The target was a PD-(D/E)XK endonuclease-like domain-containing protein from Archaeoglobus.

Target sequence: MKLSRLKRKHKRVISVGKIAEQFWCEMKVELKLLYDIKPSNALVRKGKRIHDEISGKASLPRPKNFIDWLGGQIYFTNLSIESFLKSGLGREVFLVTKVDGDGWRWYLSGSIDEIRKKGGRTQVVERKTRLREEVPENESHKVQGLLYHLMLDEARRQKVSRNVKRAYGVVERAAISKEFSQAVGMTERNVKAMLRTLDSKLPMIPELDEEVVVIYESQKTGERIGEVRFKAQREEIERILQFSREYWAGEREALKTRENWKCRFCEVRKYCL

Starting minibinder sequence: MDYDFEFTPEAIDLGLRLMDAVKKGDVEAIKELMEEAKNSKDSENMMKNFVFGLSFLLYKFYGIS

Predicted starting complex, target first:
């Protein structure tokens, strides 16, 4: 009952990151749904230190609900698309893209780390940090890159404003929190206007390069370790989506990774039987 | 109170540099961007973009809510 309800919420809209995690360990994805695993306290503490150093003890306005979050995502996506069209580089491009399969429809969401111009084409780039100084083989990173390639390619021919409305269903009815709206001047009308701007700008993005690039950078030095490239083949992407969808639709059980080394530091290991 | 988000070249540049600085956790770069916004010719608009951007980016990258 509880698991079925939790999975049902993901049958309409799913993040690319969550699909990519299924290709690391799908059982981990399921257990994280069931046991409400919290994000790392270390990251939150780092953010609080940055806040305090910039503003002292004065409180900055903060997003408090989904529409506040969406407003910020769409704001920065507008900046990034403008930068890409003018100078060839855009970062943190948030999209919601419709995909159709045999008997189903899904909305994919996610923030593409980077899009850049390459030889008159548009290239999707994912950036990953690592402590180890070697380039890994990581199917989850490949899946993420391939799905972002699909999302951007389809976004050139779709209306992101419509996709957001259909995927989340609430933009026109939800209000930006009063505190956030008053502090930064963001309104539901502004979010809608920015979405319409994206609708007009996304078709201006040049055709995509066939390769997705995943760049690995040192967590310690920030220096580039290396990269891998993947050709975006539609048949492979369709198999990825079909496989992932089967889990969320309840057509099969969660699969555990066959690579035992992944379990050594798994945050849900104590729940995994 | 409504205001239009104007994507002037200056505001776009500020927002994108702020995004990079916050993602890296580069406090000194963030402080420099704040001073740049305060001292700009259109400081009201630039400070609105800075405050909004910083608030959202801390939430986005660090989970402060």
């Amino acid at each position: 009952m509880k698991l079925s309800r939790l999975k049902r919420k993901h049958k309409r809209v799913i993040s690319v990151g969550k699909i990519a995690e299924q290709f690391w360990c799908e059982m981990k994805v399921e257990l994280k749904l069931l046991y409400d695993i919290k994000p790392s306290n270390a990251l939150v503490r780092k953010g609080k230190r940055i806040h305090d150093e910039i503003s002292g003890k004065a409180s900055l306005p903060r997003p408090k609900n989904f529409i506040d979050w969406l407003g910020g995502q769409i704001y920065f996506t507008n900046l990034s698309i403008e930068s890409f069209l003018k100078s060839g580089l855009g970062r943190e491009v948030f999209l919601v893209t419709k995909v159709d399969g045999d008997g189903w429809r899904w909305y994919l969401s996610g923030s593409i780390d980077e899009i850049r111009k390459k030889g008159g084409r548009t290239q999707v780039v994912e950036r990953k940090t690592r402590l180890r100084e070697e380039v890994p083989e990581n199917e989850s990173h490949k899946v993420q890159g391939l799905l972002y390639h699909l999302m951007l390619d389809e976004a050139r021919r779709q209306k992101v404003s419509r996709n957001v409305k259909r995927a989340y269903g609430v933009v026109e009815r939800a209000a930006i929190s009063k505190e956030f709206s008053q502090a930064v001047g963001m309104t539901e009308r502004n979010v809608k206007a920015m979405l319409r701007t994206l609708d007009s700008k996304l078709p201006m993005i040049p055709e995509l390069d066939e390769e997705v690039v995943v760049i690995y950078e040192s967590q310690k030095t920030g220096e580039r370790i290396g990269e891998v490239r993947f050709k975006a083949q539609r048949e492979e992407i369709e198999r990825i989506l079909q496989f992932s969808r089967e889990y969320w639709a309840g057509e099969r059980e969660a699969l555990k990774t066959r690579e035992n080394w992944k379990c050594r530091f798994c945050e849900v290991r104590k729940y995994c039987l | 109170m409504d205001y239009d988000f104007e994507f002037t070249p200056e505001a776009i540049d500020l927002g994108l540099r702020l995004m990079d600085a916050v993602k890296k956790g580069d406090v000194e770069a963030i402080k420099e961007l704040m001073e740049e916004a305060k001292n700009s010719k259109d400081s009201e608009n630039m400070m609105k973009n800075f405050v909004f951007g910083l608030s959202f980016l801390l939430y986005k990258f660090y989970g402060i809510s």

All structures here were modelled, and every verdict on binding is a prediction drawn from those models, not a measurement.

## Design 1: Phe7Leu

Phe7Leu, in the binder's opening loop, was predicted to be harmless. Phenylalanine had rested against the target's Tyr75, Asn78 and Leu79, and leucine reached only Tyr75 and Leu79. A smaller hydrophobic side chain apparently covered enough of this patch. With nothing gained, the starting design remained the running best.

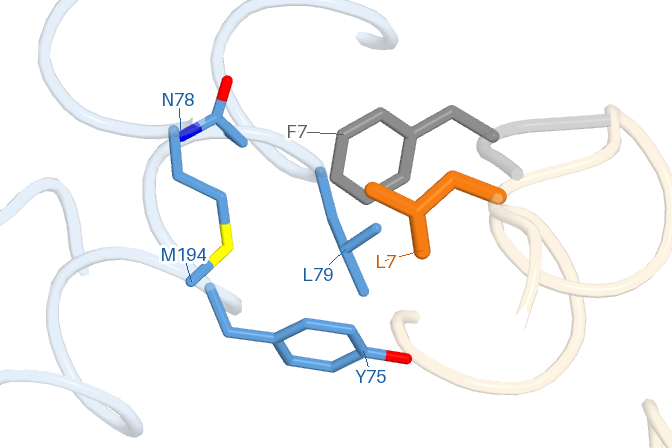
Phe7Leu beside target Tyr75, Asn78, Leu79 and Met194, with the old side chain gray, the new one orange and target residues blue. In every panel, a dashed line is a polar contact in that particular model; the text goes by what most predictions agree on, which may be fewer bonds.

## Design 2: Phe56Asp + Leu58Val

Phe56Asp + Leu58Val, both in the binder's third helix, gave a poorer predicted binder and was dropped. Phe56 had lain against the target's Trp69, Gly72, Gln73 and Phe76. Aspartate kept Gly72 and hydrogen-bonded to Gln73, but lost the aromatic neighbours. Val58 touched target Gly47 in place of Ile50 and His51. Putting a charge among aromatic rings was probably costly, though the shorter valine may have shared the blame.

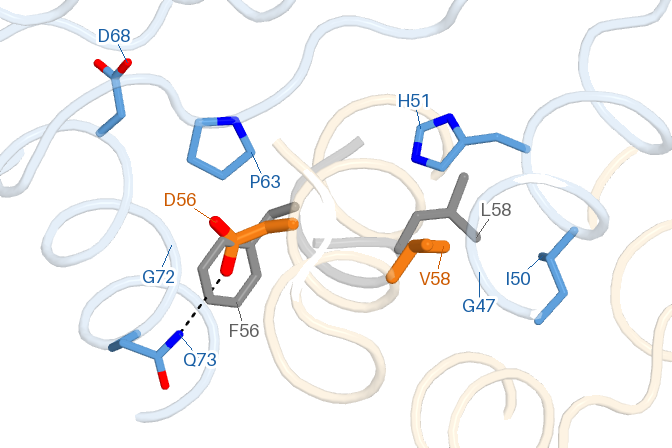
Phe56Asp + Leu58Val with target Gly47, Ile50, His51, Pro63, Asp68, Gly72 and Gln73.

## Design 3: Leu57Val

With Leu57Val, in the third helix, the modelled interaction got much weaker, so leucine stayed. Both side chains touched the target's Phe76, and the contacts alone did not explain the loss. Valine is shorter, branches next to the backbone and suits helices less well, so it may have fitted this space poorly.

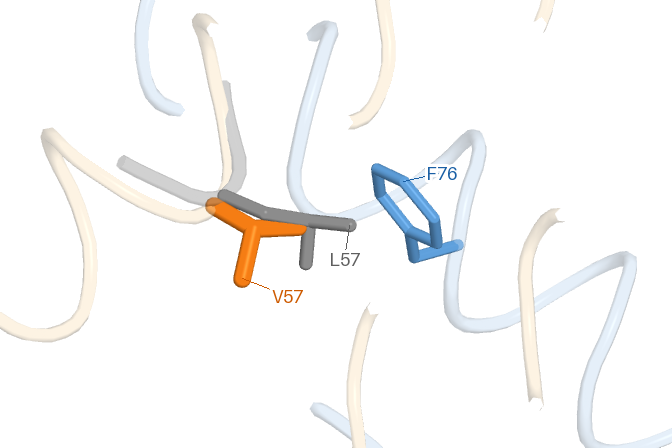
Leu57Val beside target Phe76.

## Design 4: Ile12Ser + Met19Arg

Ile12Ser + Met19Arg, both in the first helix, was expected to hurt and was not kept. Ile12 had leaned on the target's Glu82, which the small, polar serine hardly reached. Met19 had touched target Phe76, Arg91 and Glu92, whereas arginine lay against Glu92 and formed salt bridges with it and Asp113. The binder's Lys23 lost its own bridge to Glu92. This design alone could not show which edit was responsible.

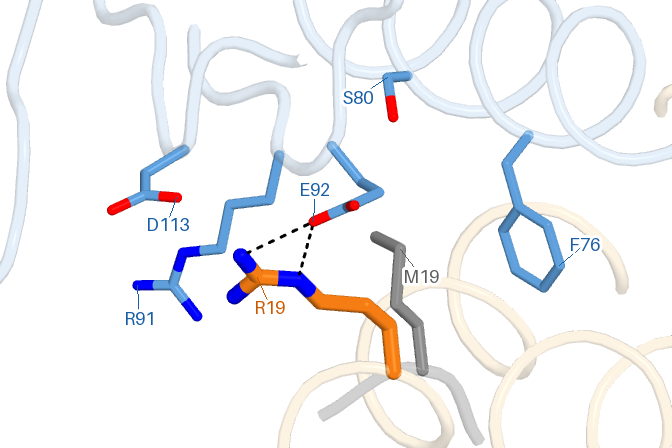
Met19Arg with target Phe76, Ser80, Arg91, Glu92 and Asp113.

## Design 5: Ser55Gln + Leu57Gln + Leu58Ile

Ser55Gln + Leu57Gln + Leu58Ile, all in the third helix, brought a large predicted loss and was discarded. Ser55 had hydrogen-bonded to the backbone of the target's Pro61, while glutamine only rested against Leu60 and Pro61. Gln57 still met target Phe76, now with a polar side chain. Ile58 kept target Ile50 and His51 and added Gly47. The lost hydrogen bond and the replacement of Leu57 were both plausible causes.

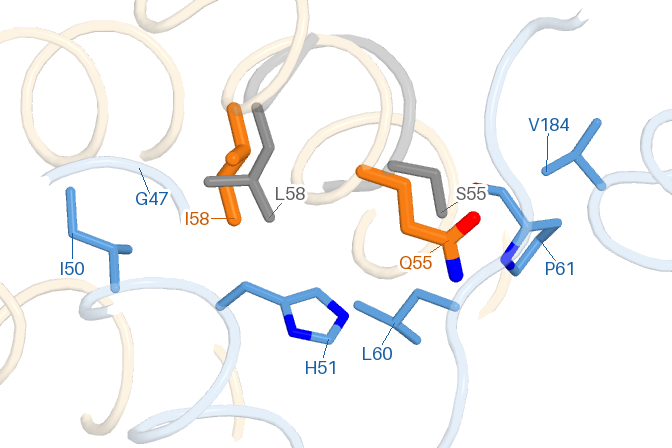
Ser55Gln and Leu58Ile with target Gly47, Ile50, His51, Leu60, Pro61 and Val184.

## Design 6: Met19Arg

Met19Arg on its own was predicted to be helpful and became the running best. Like methionine, this first-helix arginine lay against the target's Phe76 and Glu92, but it also hydrogen-bonded to Ser80 and the backbone of Arg91. Its long stem seemed to preserve the packing while its tip reached polar partners. Since design 4 differed only by Ile12Ser, that edit accounted for the earlier predicted loss.

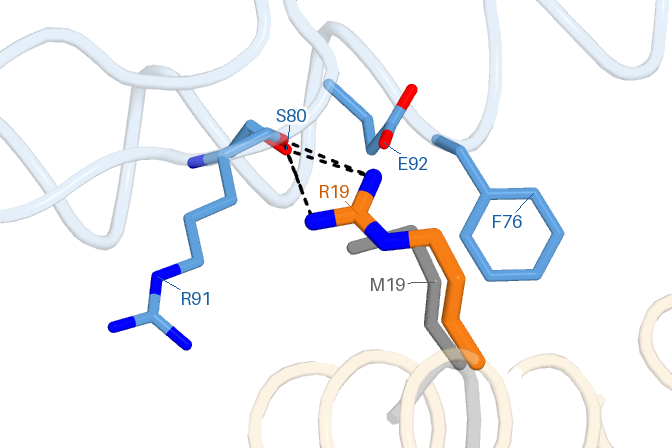
Met19Arg with target Phe76, Ser80, Arg91 and Glu92.

## Design 7: Lys24Arg + Phe61Tyr + Ile64Val

Lys24Arg + Phe61Tyr + Ile64Val made a better predicted binder, and all three edits were carried forward. Position 24, in the first helix, only grazed the target's Lys46 before and after. Position 64, in the closing loop, stayed against target Gly47 and Lys48. In the third helix, Phe61 had just brushed target Leu43, whereas tyrosine lay against Glu92 and hydrogen-bonded to it. The added hydroxyl was the likeliest source of the gain, though it was not tested alone.

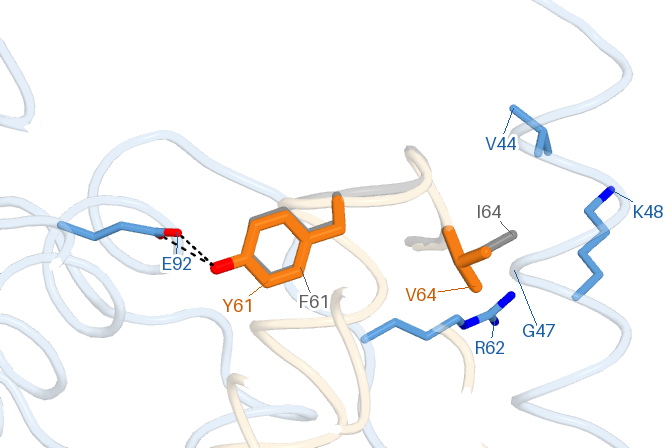
Ile64Val and Phe61Tyr with target Val44, Gly47, Lys48, Arg62 and Glu92.

## Design 8: Phe5Gly + Asn49His

The modelled interaction got stronger with Phe5Gly + Asn49His, which became the running best. In the opening loop, Phe5 had touched the target's Tyr75 and Met186. Glycine gave these up and made a backbone hydrogen bond to Thr197, perhaps because it let the loop bend differently. In the third helix, His49 kept the packing and hydrogen bond that asparagine had made with Tyr75, and the neighbouring Phe50 gained contact with target Ile54. Neither edit could be credited separately.

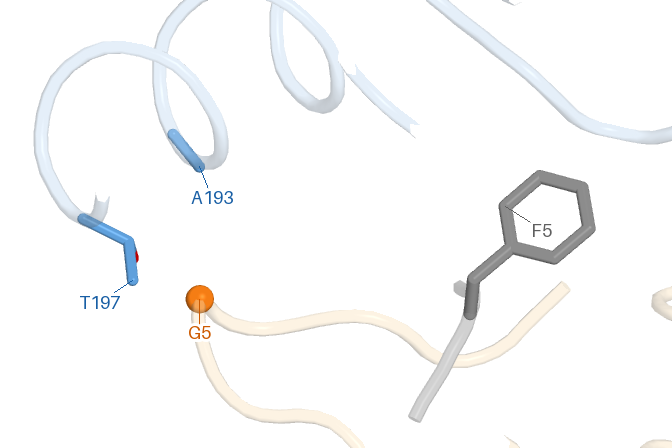
Phe5Gly with target Ala193 and Thr197, the old binder laid onto the new pose.

## Design 9: Leu16Met + Leu57Ala

Leu16Met + Leu57Ala was expected to hurt badly and was set aside. In the first helix, methionine kept leucine's contact with the target's Leu79 and extended to Ser80 and Arg91. Ala57 still touched target Phe76, but with far less hydrophobic bulk. Given the result with valine, position 57 was the stronger suspect.

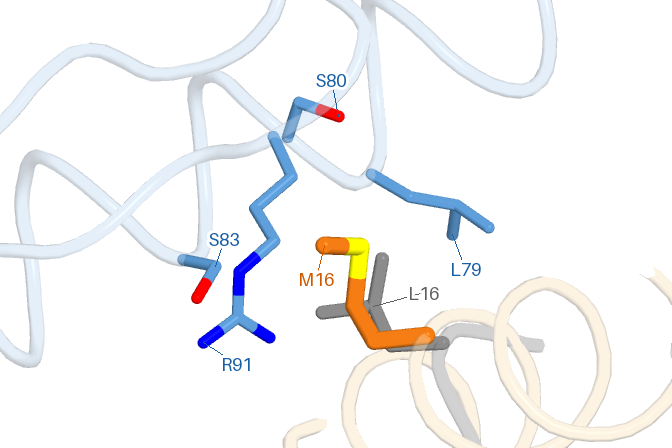
Leu16Met with target Leu79, Ser80, Ser83 and Arg91.

## Design 10: Val64Arg

Val64Arg left predicted binding about the same, and valine was retained. Valine had sat against the target's Gly47 and Lys48, while arginine found no lasting partner. Losing those contacts at no clear cost suggested that this side chain in the closing loop contributed little.

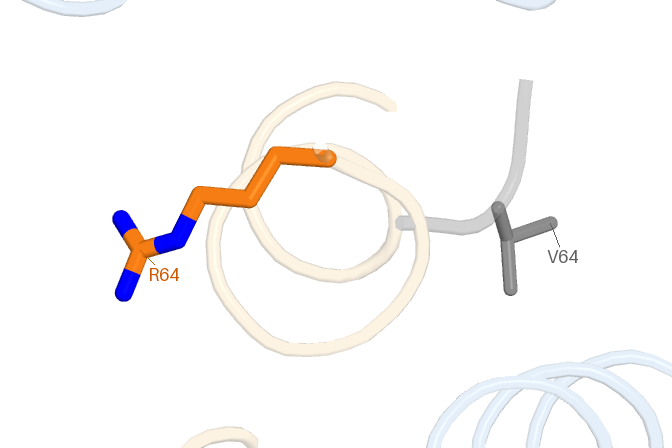
Val64Arg, the old binder laid onto the new pose, with no target residue close enough to draw.

## Design 11: Leu57Phe + Tyr61His

Leu57Phe + Tyr61His, both in the third helix, produced a much poorer predicted binder and was not adopted. Phe57 touched the target's Glu92 as well as Phe76. His61 kept the hydrogen bond to Glu92 but lost tyrosine's packing against it. The binder's Arg19 left Phe76, gaining salt bridges to target Glu92 and Asp113 but nearing the like-charged Arg91. The larger ring at 57 may have crowded Arg19, although the histidine could also have contributed.

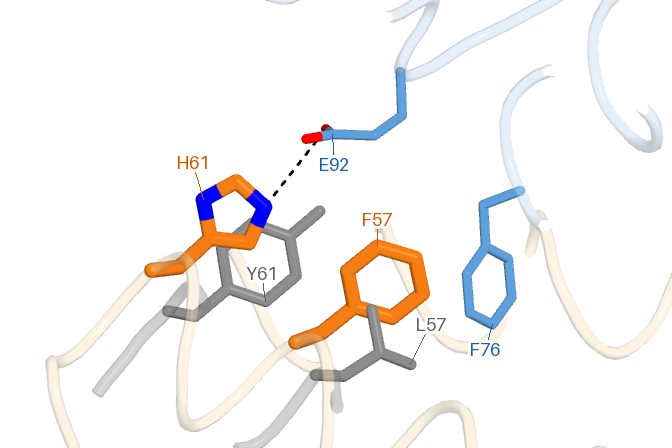
Tyr61His and Leu57Phe with target Phe76 and Glu92.

## Design 12: Met1Arg + Lys23Leu + Leu57Asp

Met1Arg + Lys23Leu + Leu57Asp was predicted to be very harmful, and the running best stood. Previously, the binder's terminal Met1 had touched target Met186, Lys23 in the first helix had formed a salt bridge with Glu92, and Leu57 had met Phe76. The variant could not be placed reliably on the target, so its contacts were unknown. Removing the salt bridge and putting an acid beside Phe76 were both possible causes.

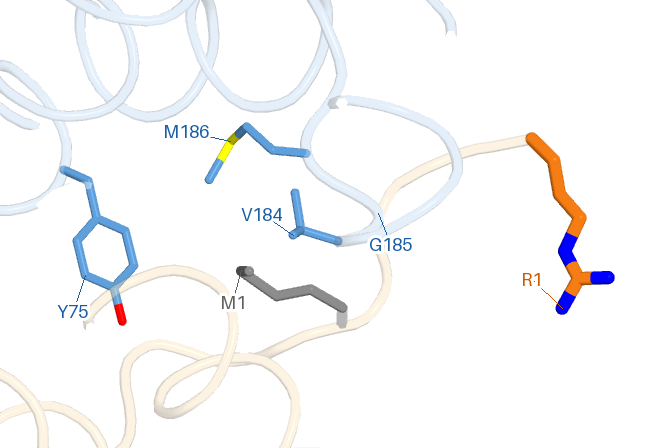
Met1Arg with target Tyr75, Val184, Gly185 and Met186, the variant laid onto the earlier design's pose.

## Design 13: Leu57Lys

A large predicted loss followed Leu57Lys, which was not kept. Lysine retained leucine's contact with the target's Phe76 and added a salt bridge to Glu92. However, the binder's Lys23 lost its bridge to Glu92, Arg19 left Phe76, and Gly5 lost its hydrogen bond to target Thr197. The new charge pair apparently could not make up for leucine's compact, nonpolar fit.

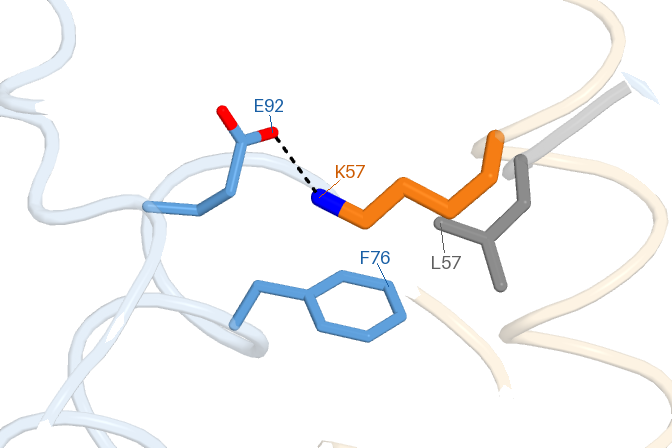
Leu57Lys with target Phe76 and Glu92.

## Design 14: Arg19Pro + Ile30Leu

The modelled interaction weakened with Arg19Pro + Ile30Leu, and neither edit was carried forward. Proline still touched the target's Phe76 and Glu92 but lost arginine's hydrogen bonds to Ser80 and Arg91. Lacking a backbone NH, it may also have strained the first helix. In the second helix, Leu30 met target Ile54 just as isoleucine had, making proline the more likely cause.

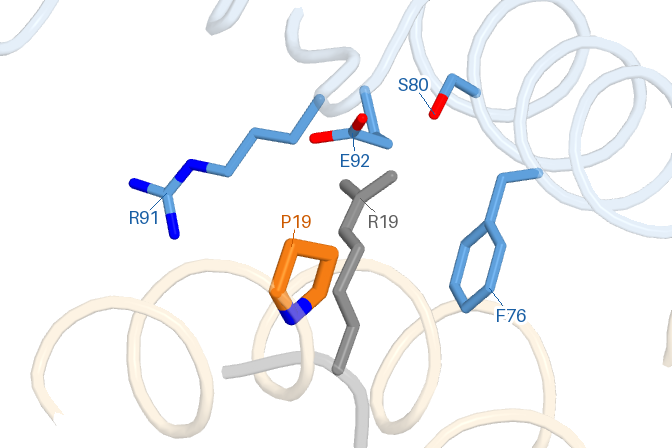
Arg19Pro with target Phe76, Ser80, Arg91 and Glu92.

## Design 15: Phe56Trp

Phe56Trp, in the third helix, brought neither a predicted gain nor a loss, so phenylalanine stayed. Tryptophan kept the contacts with the target's Trp69, Gly72, Gln73 and Phe76 and added a hydrogen bond to the Trp69 backbone. The site seemed to accept either aromatic ring without rewarding the extra bond.

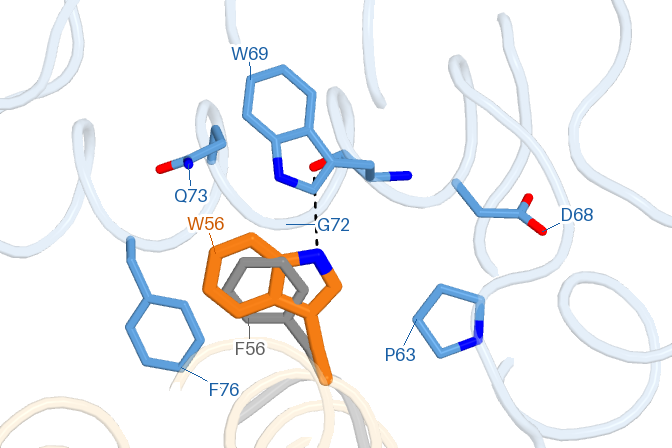
Phe56Trp with target Pro63, Asp68, Trp69, Gly72, Gln73 and Phe76.

## Design 16: Phe7Met + Arg19Phe + Tyr61Gln

Phe7Met + Arg19Phe + Tyr61Gln was a far poorer predicted binder and was dropped. In the opening loop, Met7 kept the target's Tyr75 and Leu79 but lost Asn78 and Met194. Phe19 touched only target Glu92, without arginine's hydrogen bonds, and Gln61 lost Glu92 and merely skimmed Leu43. Since a similar retreat at position 7 had been tolerated in design 1, the lost polar contacts around Glu92 probably mattered more.

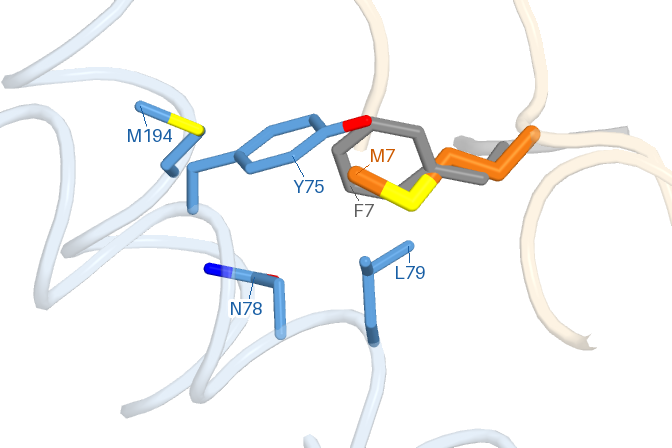
Phe7Met with target Tyr75, Asn78, Leu79 and Met194.

## Design 17: Pro9Ile

Pro9Ile, in the first helix, was predicted to make no real difference and was not adopted. Both side chains hardly reached the target's Lys86, so the position probably lay too far toward the edge to matter.

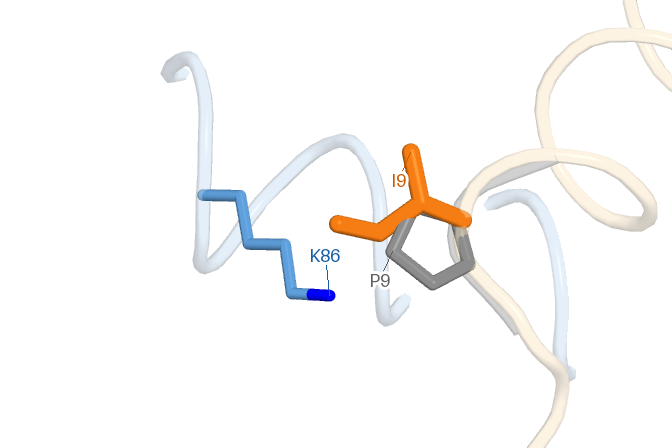
Pro9Ile beside target Lys86.

## What the predictions favored

The best overall was design 8, a much better predicted binder than the start. It carried Phe5Gly + Met19Arg + Lys24Arg + Asn49His + Phe61Tyr + Ile64Val.

Final sequence: MDYDGEFTPEAIDLGLRLRDAVKRGDVEAIKELMEEAKNSKDSENMMKHFVFGLSFLLYKYYGVS

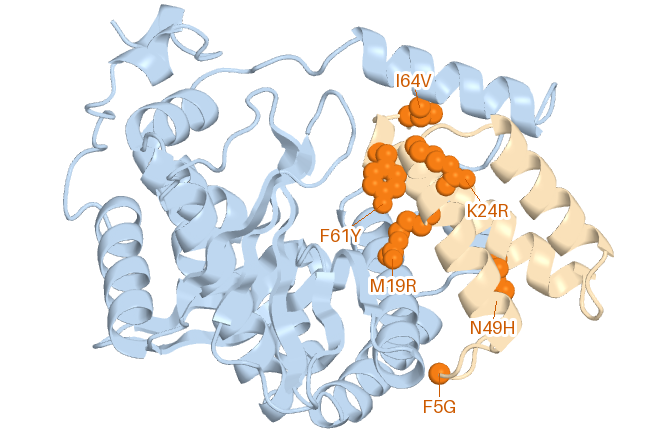
The final complex, with the target pale blue, the binder pale orange and side chains that differ from the start as orange spheres.

The predictions favored a largely hydrophobic third helix laid against the target. Binder position 57, beside target Phe76, needed leucine: every design with a smaller, larger, polar or charged replacement was much poorer, although only valine and lysine were tested alone. Position 56 accepted phenylalanine or tryptophan against target Trp69 and Phe76. The binder's Phe52, Leu54, Tyr59 and Tyr62 extended this surface but were never varied, while Ser55 and Leu58 were changed only within poorer designs.

Around the target's Ser80, Arg91 and Glu92, the models favored side chains that could both pack and donate hydrogen bonds: arginine at binder position 19 and probably tyrosine at 61, with Lys23 and Lys60 supplying salt bridges. Along target Leu79, they preferred isoleucine to serine at position 12 and accepted phenylalanine or leucine at 7. Gly5 and His49 helped as a pair, while positions 9 and 64 were tolerant.

The predictions argued against replacing Leu57, shrinking Ile12 to serine, and probably against an acid at 56 or proline at 19. An added salt bridge or hydrogen bond was no guarantee of a predicted gain, especially when it came at the expense of hydrophobic fit.